# Side-chain substitutions in a minibinder against a Bacteroidota phage protein

The target was a phage protein from Bacteroidota, possibly a single domain of it.

Target sequence: MKTNTFENIFDAYQLVSGAKIKSKNHDEIYELGAYDGNKRGYTLYAFEDGIRFDDFSVIISEYELMNNYQIEKAKVTQKLAA

Starting binder sequence: SEEERKREKERLVREFLERLVREVPGNPILQEKLRAKIKRLQKASPDSQKELLPQLVEYAKKAGASPELFREAAEVVEKVRELEQ

Modelled complex:
């Protein structure tokens, strides 16, 4: 199965750098970058055809991320308990 | 109306992107990356398109786009900003 699993964003702890971000309302995928204190938002690098564009990004506030975007779930670990 | 302004913004961006593809010939690797950026821009929300379009223009300029294309891009960005009022 090749599908990424996305979840709603409720907590800033979910905003892990490098995670994929998907818009709820548009067919947009981004990779989460650093928070920009001057612009008061996270840098989201555009992502297309397996390519992250370092020079092609938007700034999205935490509020906007929580309301209109979803984030890639942490990879499910294969932790086998005996 | 709000919907008419939204459609007009989308049309301006689409027409500019179509022209950009025609006017930046050259290196196949640069063309492939430019086309991927264009594909990504076309999917983006209007707010994201407004932020991404000038960046696309700068990339095209470095790839050899004419000065006329740069002025045209500035006019598109300005018109999009006016339509958001």
């Amino acid at each position: 199965m090749k599908t990424n699993t996305f979840e709603n964003i409720f907590d800033a702890y979910q905003l892990v750098s490098g995670a994929k971000i998907k818009s709820k309302n548009h067919d947009e995928i981004y990779e989460l970058g650093a928070y920009d204190g001057n612009k008061r938002g996270y840098t989201l690098y555009a992502f297309e055809d397996g390519i992250r564009f370092d020079d092609f990004s938007v700034i999205i506030s935490e509020y906007e991320l929580m309301n209109n975007y979803q984030i890639e779930k942490a990879k499910v670990t294969q932790k086998l308990a005996a | 109306s709000e919907e008419e302004r939204k459609r007009e913004k989308e049309r301006l961006v689409r027409e500019f992107l179509e022209r950009l593809v025609r006017e930046v010939p050259g290196n196949p690797i640069l063309q492939e990356k430019l086309r991927a950026k264009i594909k990504r821009l076309q999917k983006a929300s209007p707010d994201s398109q407004k932020e991404l379009l000038p960046q696309l223009v700068e990339y095209a300029k470095k790839a050899g786009a004419s000065p006329e294309l740069f002025r045209e891009a500035a006019e598109v960005v300005e018109k999009v900003r006016e339509l958001e009022q």

All structures and binding effects described here were predicted by computation, and none was measured.

## Helices 2 and 3 against the target's strands

Step 1 combined A36R and K37Y in binder helix 2. Ala36 had rested against target Phe53, while Lys37 lay along target Phe53 and Phe56 and formed a salt bridge with target Asp55. The variant ranked far worse than the starting design and could not be placed reliably on the target. Crowding around Phe53 or loss of the salt bridge may have been responsible, but the substitutions were not tested separately.

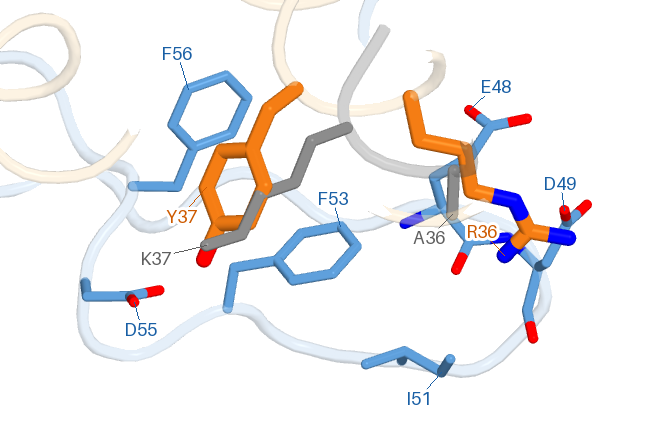
A36R and K37Y laid onto the earlier pose, with old side chains in gray, new ones in orange and target residues, including Phe53, Asp55 and Phe56, in blue. These views use one predicted model apiece and draw its polar contacts as dashes; the text goes by what most predictions agree on, which may be fewer bonds.

Step 2 made Y59K in helix 3, where the binder's tyrosine only grazed target Asp55. It ranked far worse, so the starting design remained the running best. A lysine near an aspartate might be expected to help, but no dependable binding geometry emerged, and there were no contacts to explain the result.

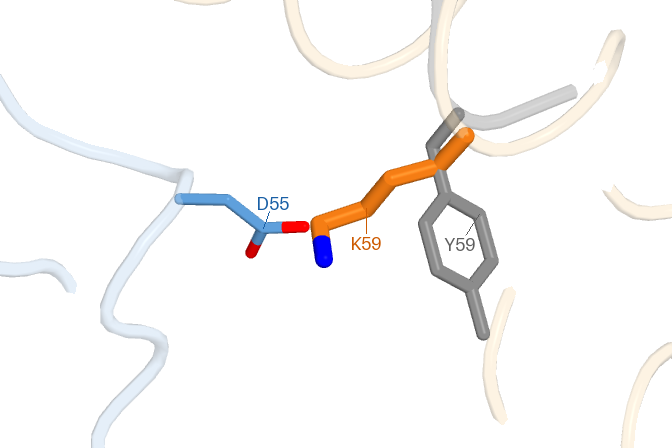
Y59K laid onto the earlier pose beside target Asp55.

Step 3 introduced R40F in helix 2. The arginine had lain against target Glu28, Tyr30, Ala46 and Glu48, with hydrogen bonds to Tyr30 and to the backbone of target Ile29 and Phe47. This variant ranked better and became the running best. Phe40 gave up the hydrogen bonds, kept the same packing partners and also reached target Phe56. Nearby, binder Lys33 met target Phe53, and binder Ala36 met target Glu48. An aromatic ring probably suited this partly nonpolar patch because it could cover the surface without the cost of stripping water from a charged group.

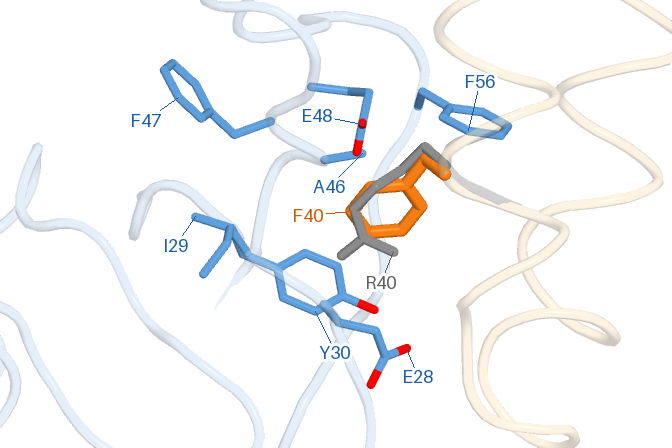
R40F among target Glu28, Tyr30, Ala46, Glu48 and Phe56.

## The acidic loop and its surroundings

Step 4 paired K43E in helix 2 with E51R in helix 3. Binder Lys43 had formed salt bridges with target Asp27 and Glu48, while binder Glu51 touched target Val58 and hydrogen-bonded to the backbone of target Ile59. The pair ranked worse than the running best. Arg51 preserved the glutamate's contacts, but Glu43 put a negative charge beside Asp27. Binder Ser45 gained a hydrogen bond to target Glu28, and binder Phe40 left target Phe56. Repulsion at position 43 was the likeliest cause, although E51R could have contributed.

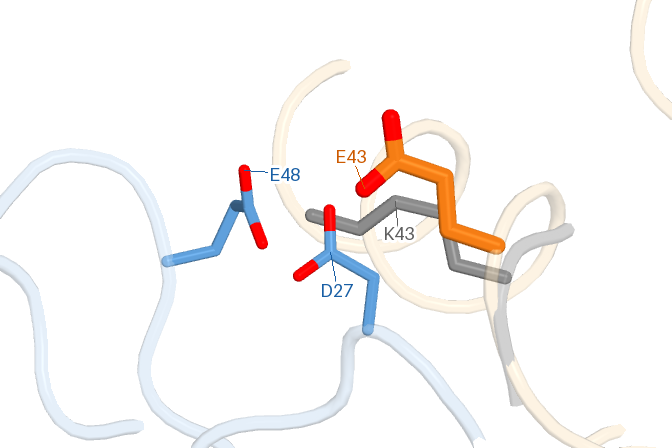
K43E beside target Asp27 and Glu48.

In step 5, A44I enlarged a residue that sat against target Glu28, in the loop between binder helices 2 and 3. The design ranked worse. Ile44 still touched Glu28, but binder Phe40 exchanged that partner for target Phe47, and the contacts that binder Lys33 and Ala36 had gained in step 3 disappeared. The bulkier side chain may have nudged helix 2 out of position.

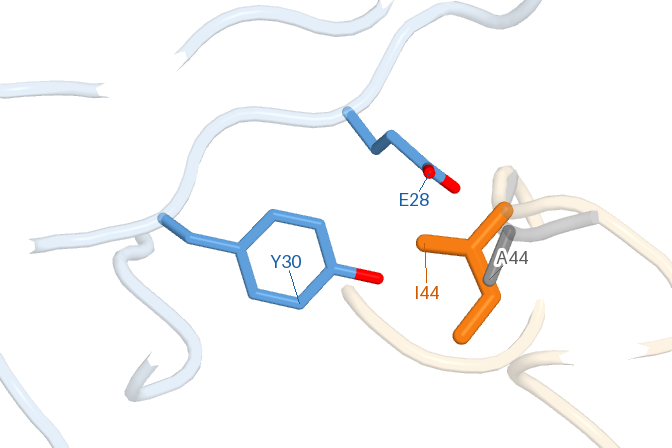
A44I near target Glu28 and Tyr30.

## The helices behind the contact surface

Step 6 made L17V in binder helix 1, at a position with no lasting contact with the target. The ranking was essentially unchanged, and the substitution was set aside. Valine also stayed clear of the target, and the binder apparently tolerated a smaller hydrophobic residue here.

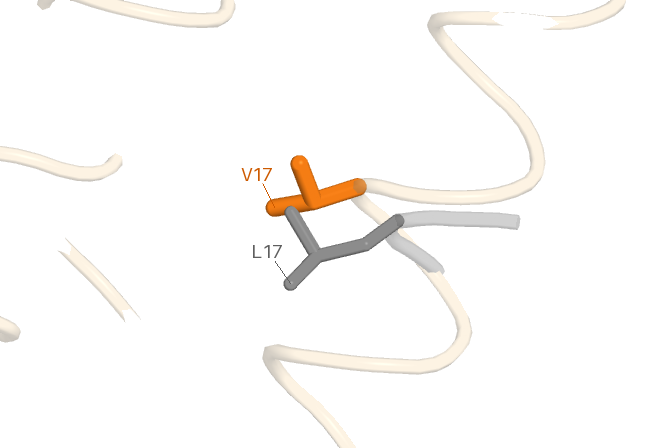
L17V, with the old binder laid onto the new pose and no target residue close enough to draw.

Step 7 tested I29E in helix 2, where the binder's isoleucine had no consistent target partner. This variant ranked about level with the running best and was not kept. The glutamate found no partner either, and its charge was presumably accommodated by solvent.

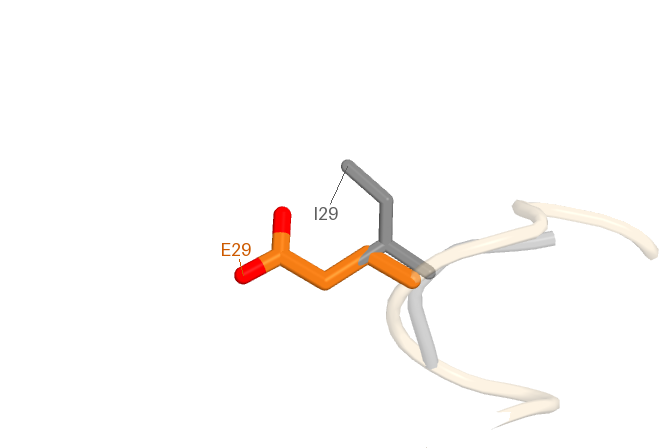
I29E, with no target residue near enough to show.

Step 8, F70Y, added a hydroxyl to a ring in binder helix 4 that did not steadily engage the target. Again the rank hardly moved, and Phe70 stayed. Tyr70 likewise remained outside the interface, where so conservative a change probably mattered little.

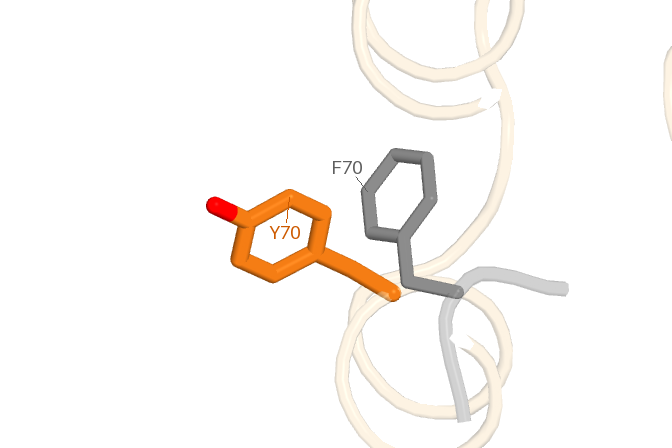
F70Y, with no target residue within drawing range.

## The central patch and the connecting loop

Step 9 combined K37L and F40D. Binder Lys37 had contacted target Phe53, Asp55 and Phe56, while binder Phe40 covered the patch around target Tyr30 and Ala46. The result ranked far worse, and the binder adopted a different pose. Leu37 now lay against target Tyr30 and Val58, and Asp40 hydrogen-bonded to target Ser23, Asn25, His26 and Tyr69. Removing a salt bridge while placing a carboxylate between target Glu28 and Glu48 probably disfavored the original arrangement, though neither substitution could be blamed alone.

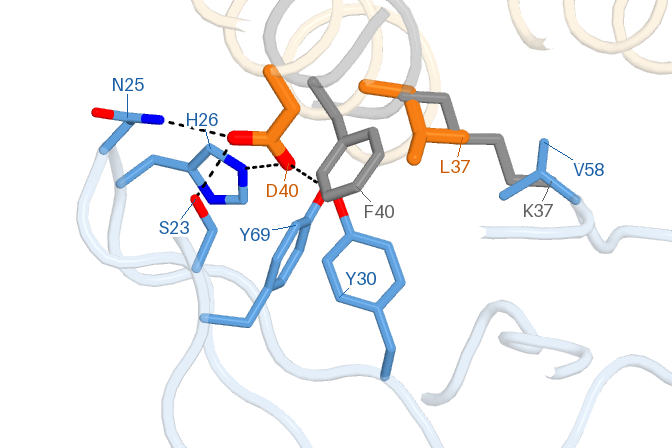
K37L and F40D, with the old binder laid onto the new pose, near target Ser23, Asn25, His26, Tyr30, Val58 and Tyr69.

Step 10 made S45T in the binder's connecting loop. Ser45 had leaned on target His26 and used its backbone to hydrogen-bond to target Glu28. The two designs ranked about the same, so serine was retained. Thr45 kept both interactions, suggesting that either small hydroxyl-bearing residue would serve. Some links lapsed at no evident cost: binder Phe40 to target Phe56, the salt bridge from binder Lys43 to target Asp27, and the hydrogen bond from binder Ser48 to target Glu28.

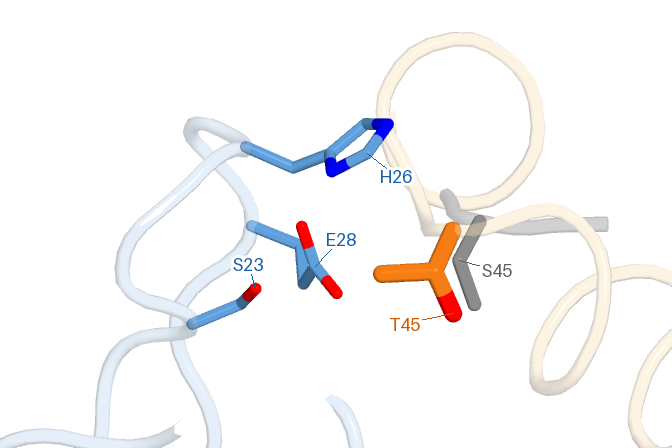
S45T beside target Ser23, His26 and Glu28.

In step 11, A44Y replaced the loop alanine that rested on target Glu28. It ranked far worse, and no trustworthy pose was obtained. Together with A44I, this suggested a limit on size at binder position 44, with isoleucine fitting poorly and tyrosine more poorly still.

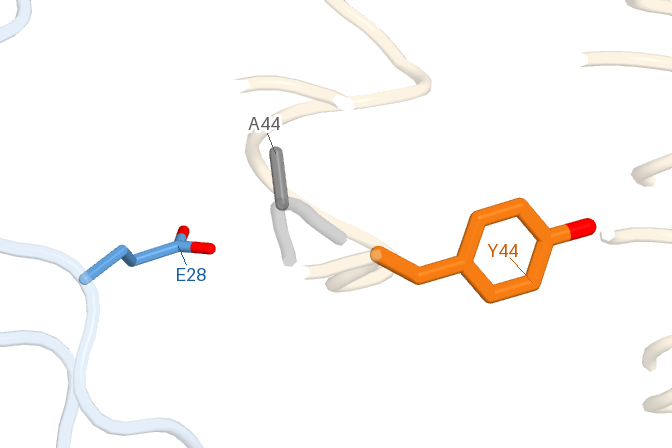
A44Y next to target Glu28.

Step 12 introduced Q55H in helix 3. The binder's glutamine had lain against target Phe56 and hydrogen-bonded to the backbone of target Ser57. Histidine ranked worse. It still touched Phe56 but lost the hydrogen bond, and the bond from binder Glu51 to the backbone of target Ile59 went too. Binder Lys33 and Phe40 also parted from target Phe53 and Phe56, respectively. A rigid ring probably could not reach the strand's backbone as the flexible amide had.

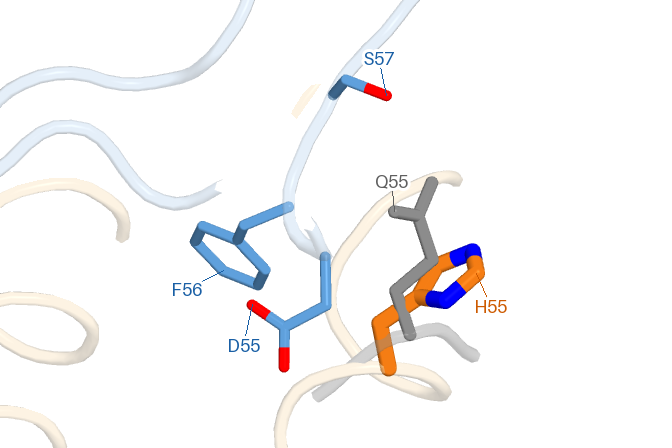
Q55H alongside target Asp55, Phe56 and Ser57.

## Helix 3 and the edges of the interface

Step 13 joined S48A and V57A in helix 3. Binder Ser48 had hydrogen-bonded to target Glu28 and Tyr30, whereas binder Val57 had no regular target contact. The variant ranked much like the running best and was not carried forward. Ala48 only brushed target Glu28, Tyr30 and Val58, and Ala57 stayed off the interface. Binder Ser45 gained a hydrogen bond to Glu28, while binder Phe40 lost target Phe56. The bonds made by Ser48 therefore seemed dispensable or easily offset.

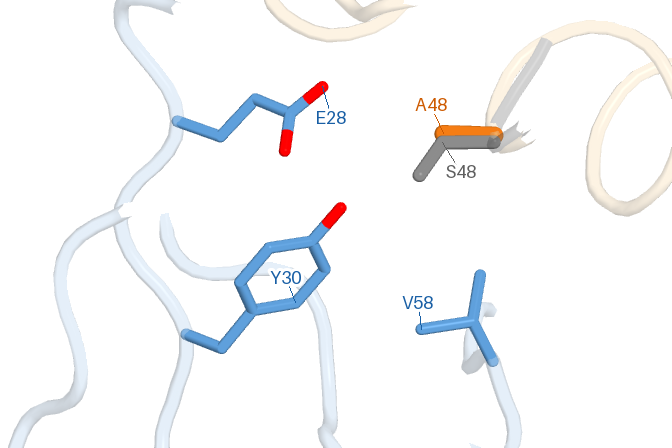
S48A near target Glu28, Tyr30 and Val58.

Step 14 brought L17V and Y59K together. Binder Leu17 had no stable target contact, and binder Tyr59 only skimmed target Asp55. The combination ranked far better and became the running best, with R40F still in place. Val17 remained off the interface, but Lys59 lay against Asp55 and formed a salt bridge with it. Binder Lys39 and Leu41 settled against target Asp49 and Phe56, respectively, and binder Glu84 hydrogen-bonded to target His26. The extra contacts that binder Lys33, Ala36 and Phe40 had acquired in step 3 were lost.

The salt bridge plausibly helped, but it could not be the whole explanation. Y59K had ranked far worse in the starting design, and L17V alone had changed little. The lysine's benefit apparently depended on Phe40, Val17 or both, perhaps through the way they seated the helices.

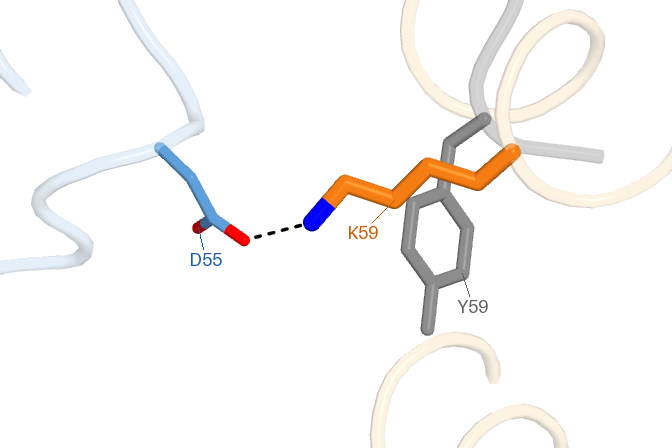
Y59K beside target Asp55, with the old binder laid onto the new pose.

Step 15, S45A, removed the hydroxyl from the loop serine that touched target His26 and bonded through its backbone to target Glu28. This design ranked far worse. Ala45 kept both contacts, and binder Lys33 and Gln55 even gained packing against target Phe53 and Phe56, but binder Glu84 lost its hydrogen bond to His26. Since threonine had been tolerated earlier, the hydroxyl may have helped to shape the loop. The contacts alone did not account for so large a drop.

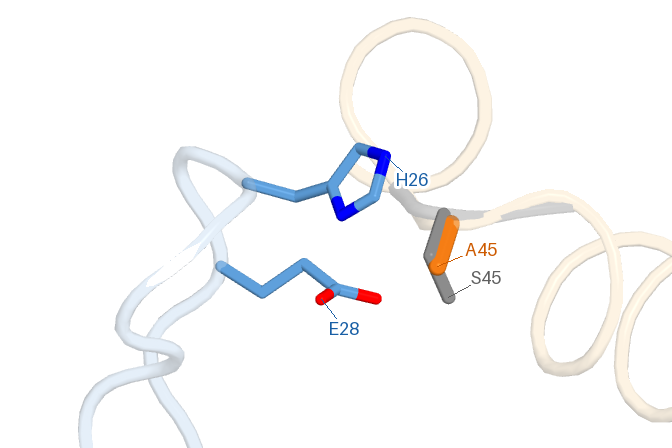
S45A beside target His26 and Glu28.

Step 16 made L56F in helix 3, where the binder's leucine nestled against target Phe56. The larger residue ranked far worse. Its ring still met target Phe56, and the contacts that binder Lys33, Ala36 and Phe40 had lost in step 14 returned, but the hydrogen bond from binder Glu84 to target His26 disappeared. The added bulk may have shifted the helices out of their favorable arrangement.

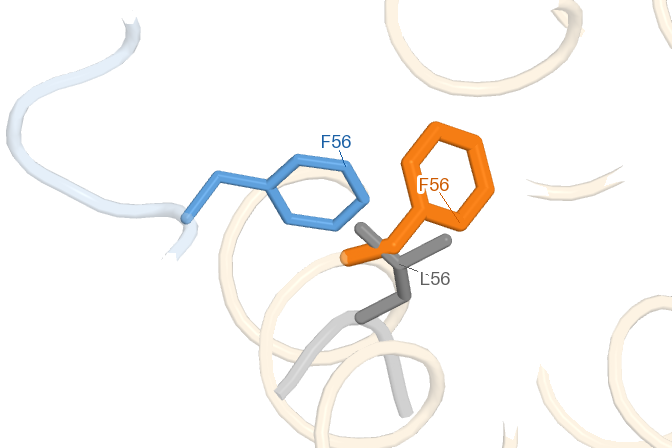
Binder substitution L56F beside target Phe56.

Step 17 tested K61V, at a position in binder helix 3 without a persistent target contact. It ranked better and was carried forward in the running best. Val61 did not engage the target either, but binder Lys43 gained a backbone-to-backbone hydrogen bond with target Asp27 and packed against target Glu48. The benefit was presumably indirect, perhaps from a small adjustment within the helical bundle.

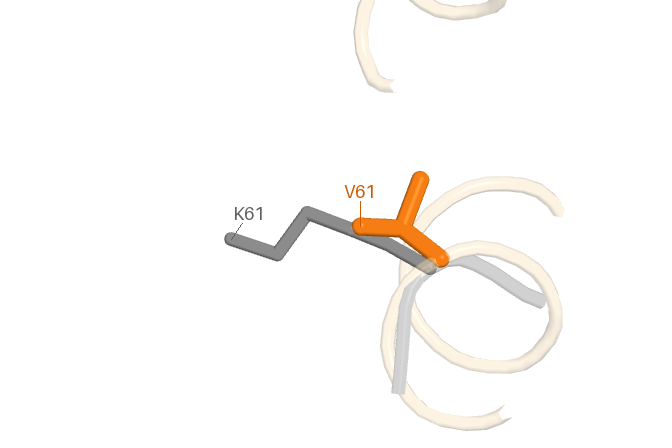
K61V, with no target residue close enough to appear.

In step 18, E51G removed the helix 3 side chain that lay on target Val58 and hydrogen-bonded to the backbone of target Ile59. The variant ranked worse. Gly51 held no steady contact, binder Lys43 lost its backbone bond to target Asp27, and binder Glu84 no longer packed against target His26. Loss of an attachment to the strand was a likely cause, possibly compounded by glycine's tendency to destabilize helices.

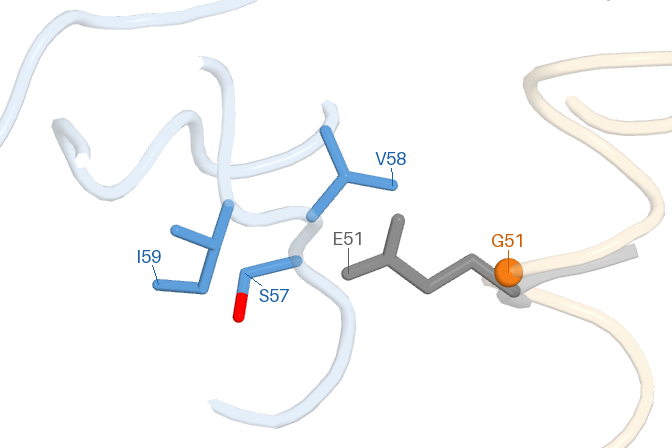
E51G opposite target Ser57, Val58 and Ile59.

Step 19 made S48A alone, removing the binder hydroxyl that bonded to target Glu28 and Tyr30. It ranked about the same, and the running best stood. As in step 13, Ala48 made only glancing contact with target Glu28, Tyr30 and Val58. The serine's hydrogen bonds probably offered little over those the same groups could make with water.

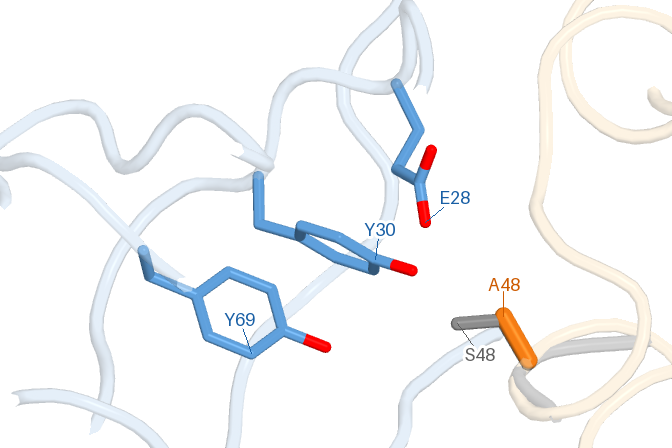
S48A near target Glu28, Tyr30 and Tyr69.

## The interface as a whole

The best design overall came from step 17 and carried L17V, R40F, Y59K and K61V. It ranked far better than the start, and its interface was predicted with confidence.

Final binder sequence: SEEERKREKERLVREFVERLVREVPGNPILQEKLRAKIKFLQKASPDSQKELLPQLVEKAVKAGASPELFREAAEVVEKVRELEQ

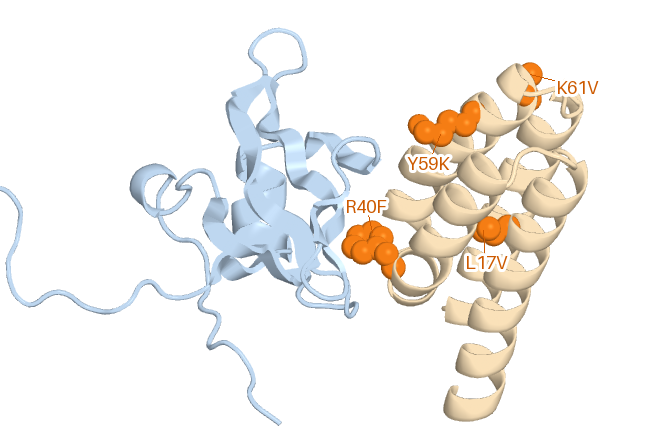
The whole final complex, with the target in pale blue, the binder in pale orange and the side chains that differ from the start as orange spheres.

The predictions favored a nonpolar center bordered by positive charge. At the center, binder Phe40 covered target Glu28, Tyr30 and Ala46, while binder Leu41, Leu52 and Leu56 gathered around target Phe56. At the border, binder Lys39 and Lys43 faced the acidic region of target Asp27, Glu48 and Asp49, and binder Lys37 and Lys59 paired with target Asp55. Lys59 was favored only in a design that also held Phe40 and Val17, and valine was preferred to lysine at binder position 61, away from the target.

The models also favored side chains at binder positions 51 and 55 long and flexible enough to hydrogen-bond to the backbone of target Ile59 and Ser57. In the binder's loop they preferred alanine at 44 and a small hydroxyl-bearing residue at 45, whereas the hydroxyl at 48 in helix 3 was optional. A hydrogen bond from binder Glu84 to target His26 accompanied the best rankings, although that position was never varied.

The binder changes that the predictions disfavored were added bulk at 44 or 56, alanine at 45, glycine at 51 and histidine at 55. On the less certain evidence of paired substitutions, they also argued against acidic residues at 40 or 43 and against large replacements at 36 and 37.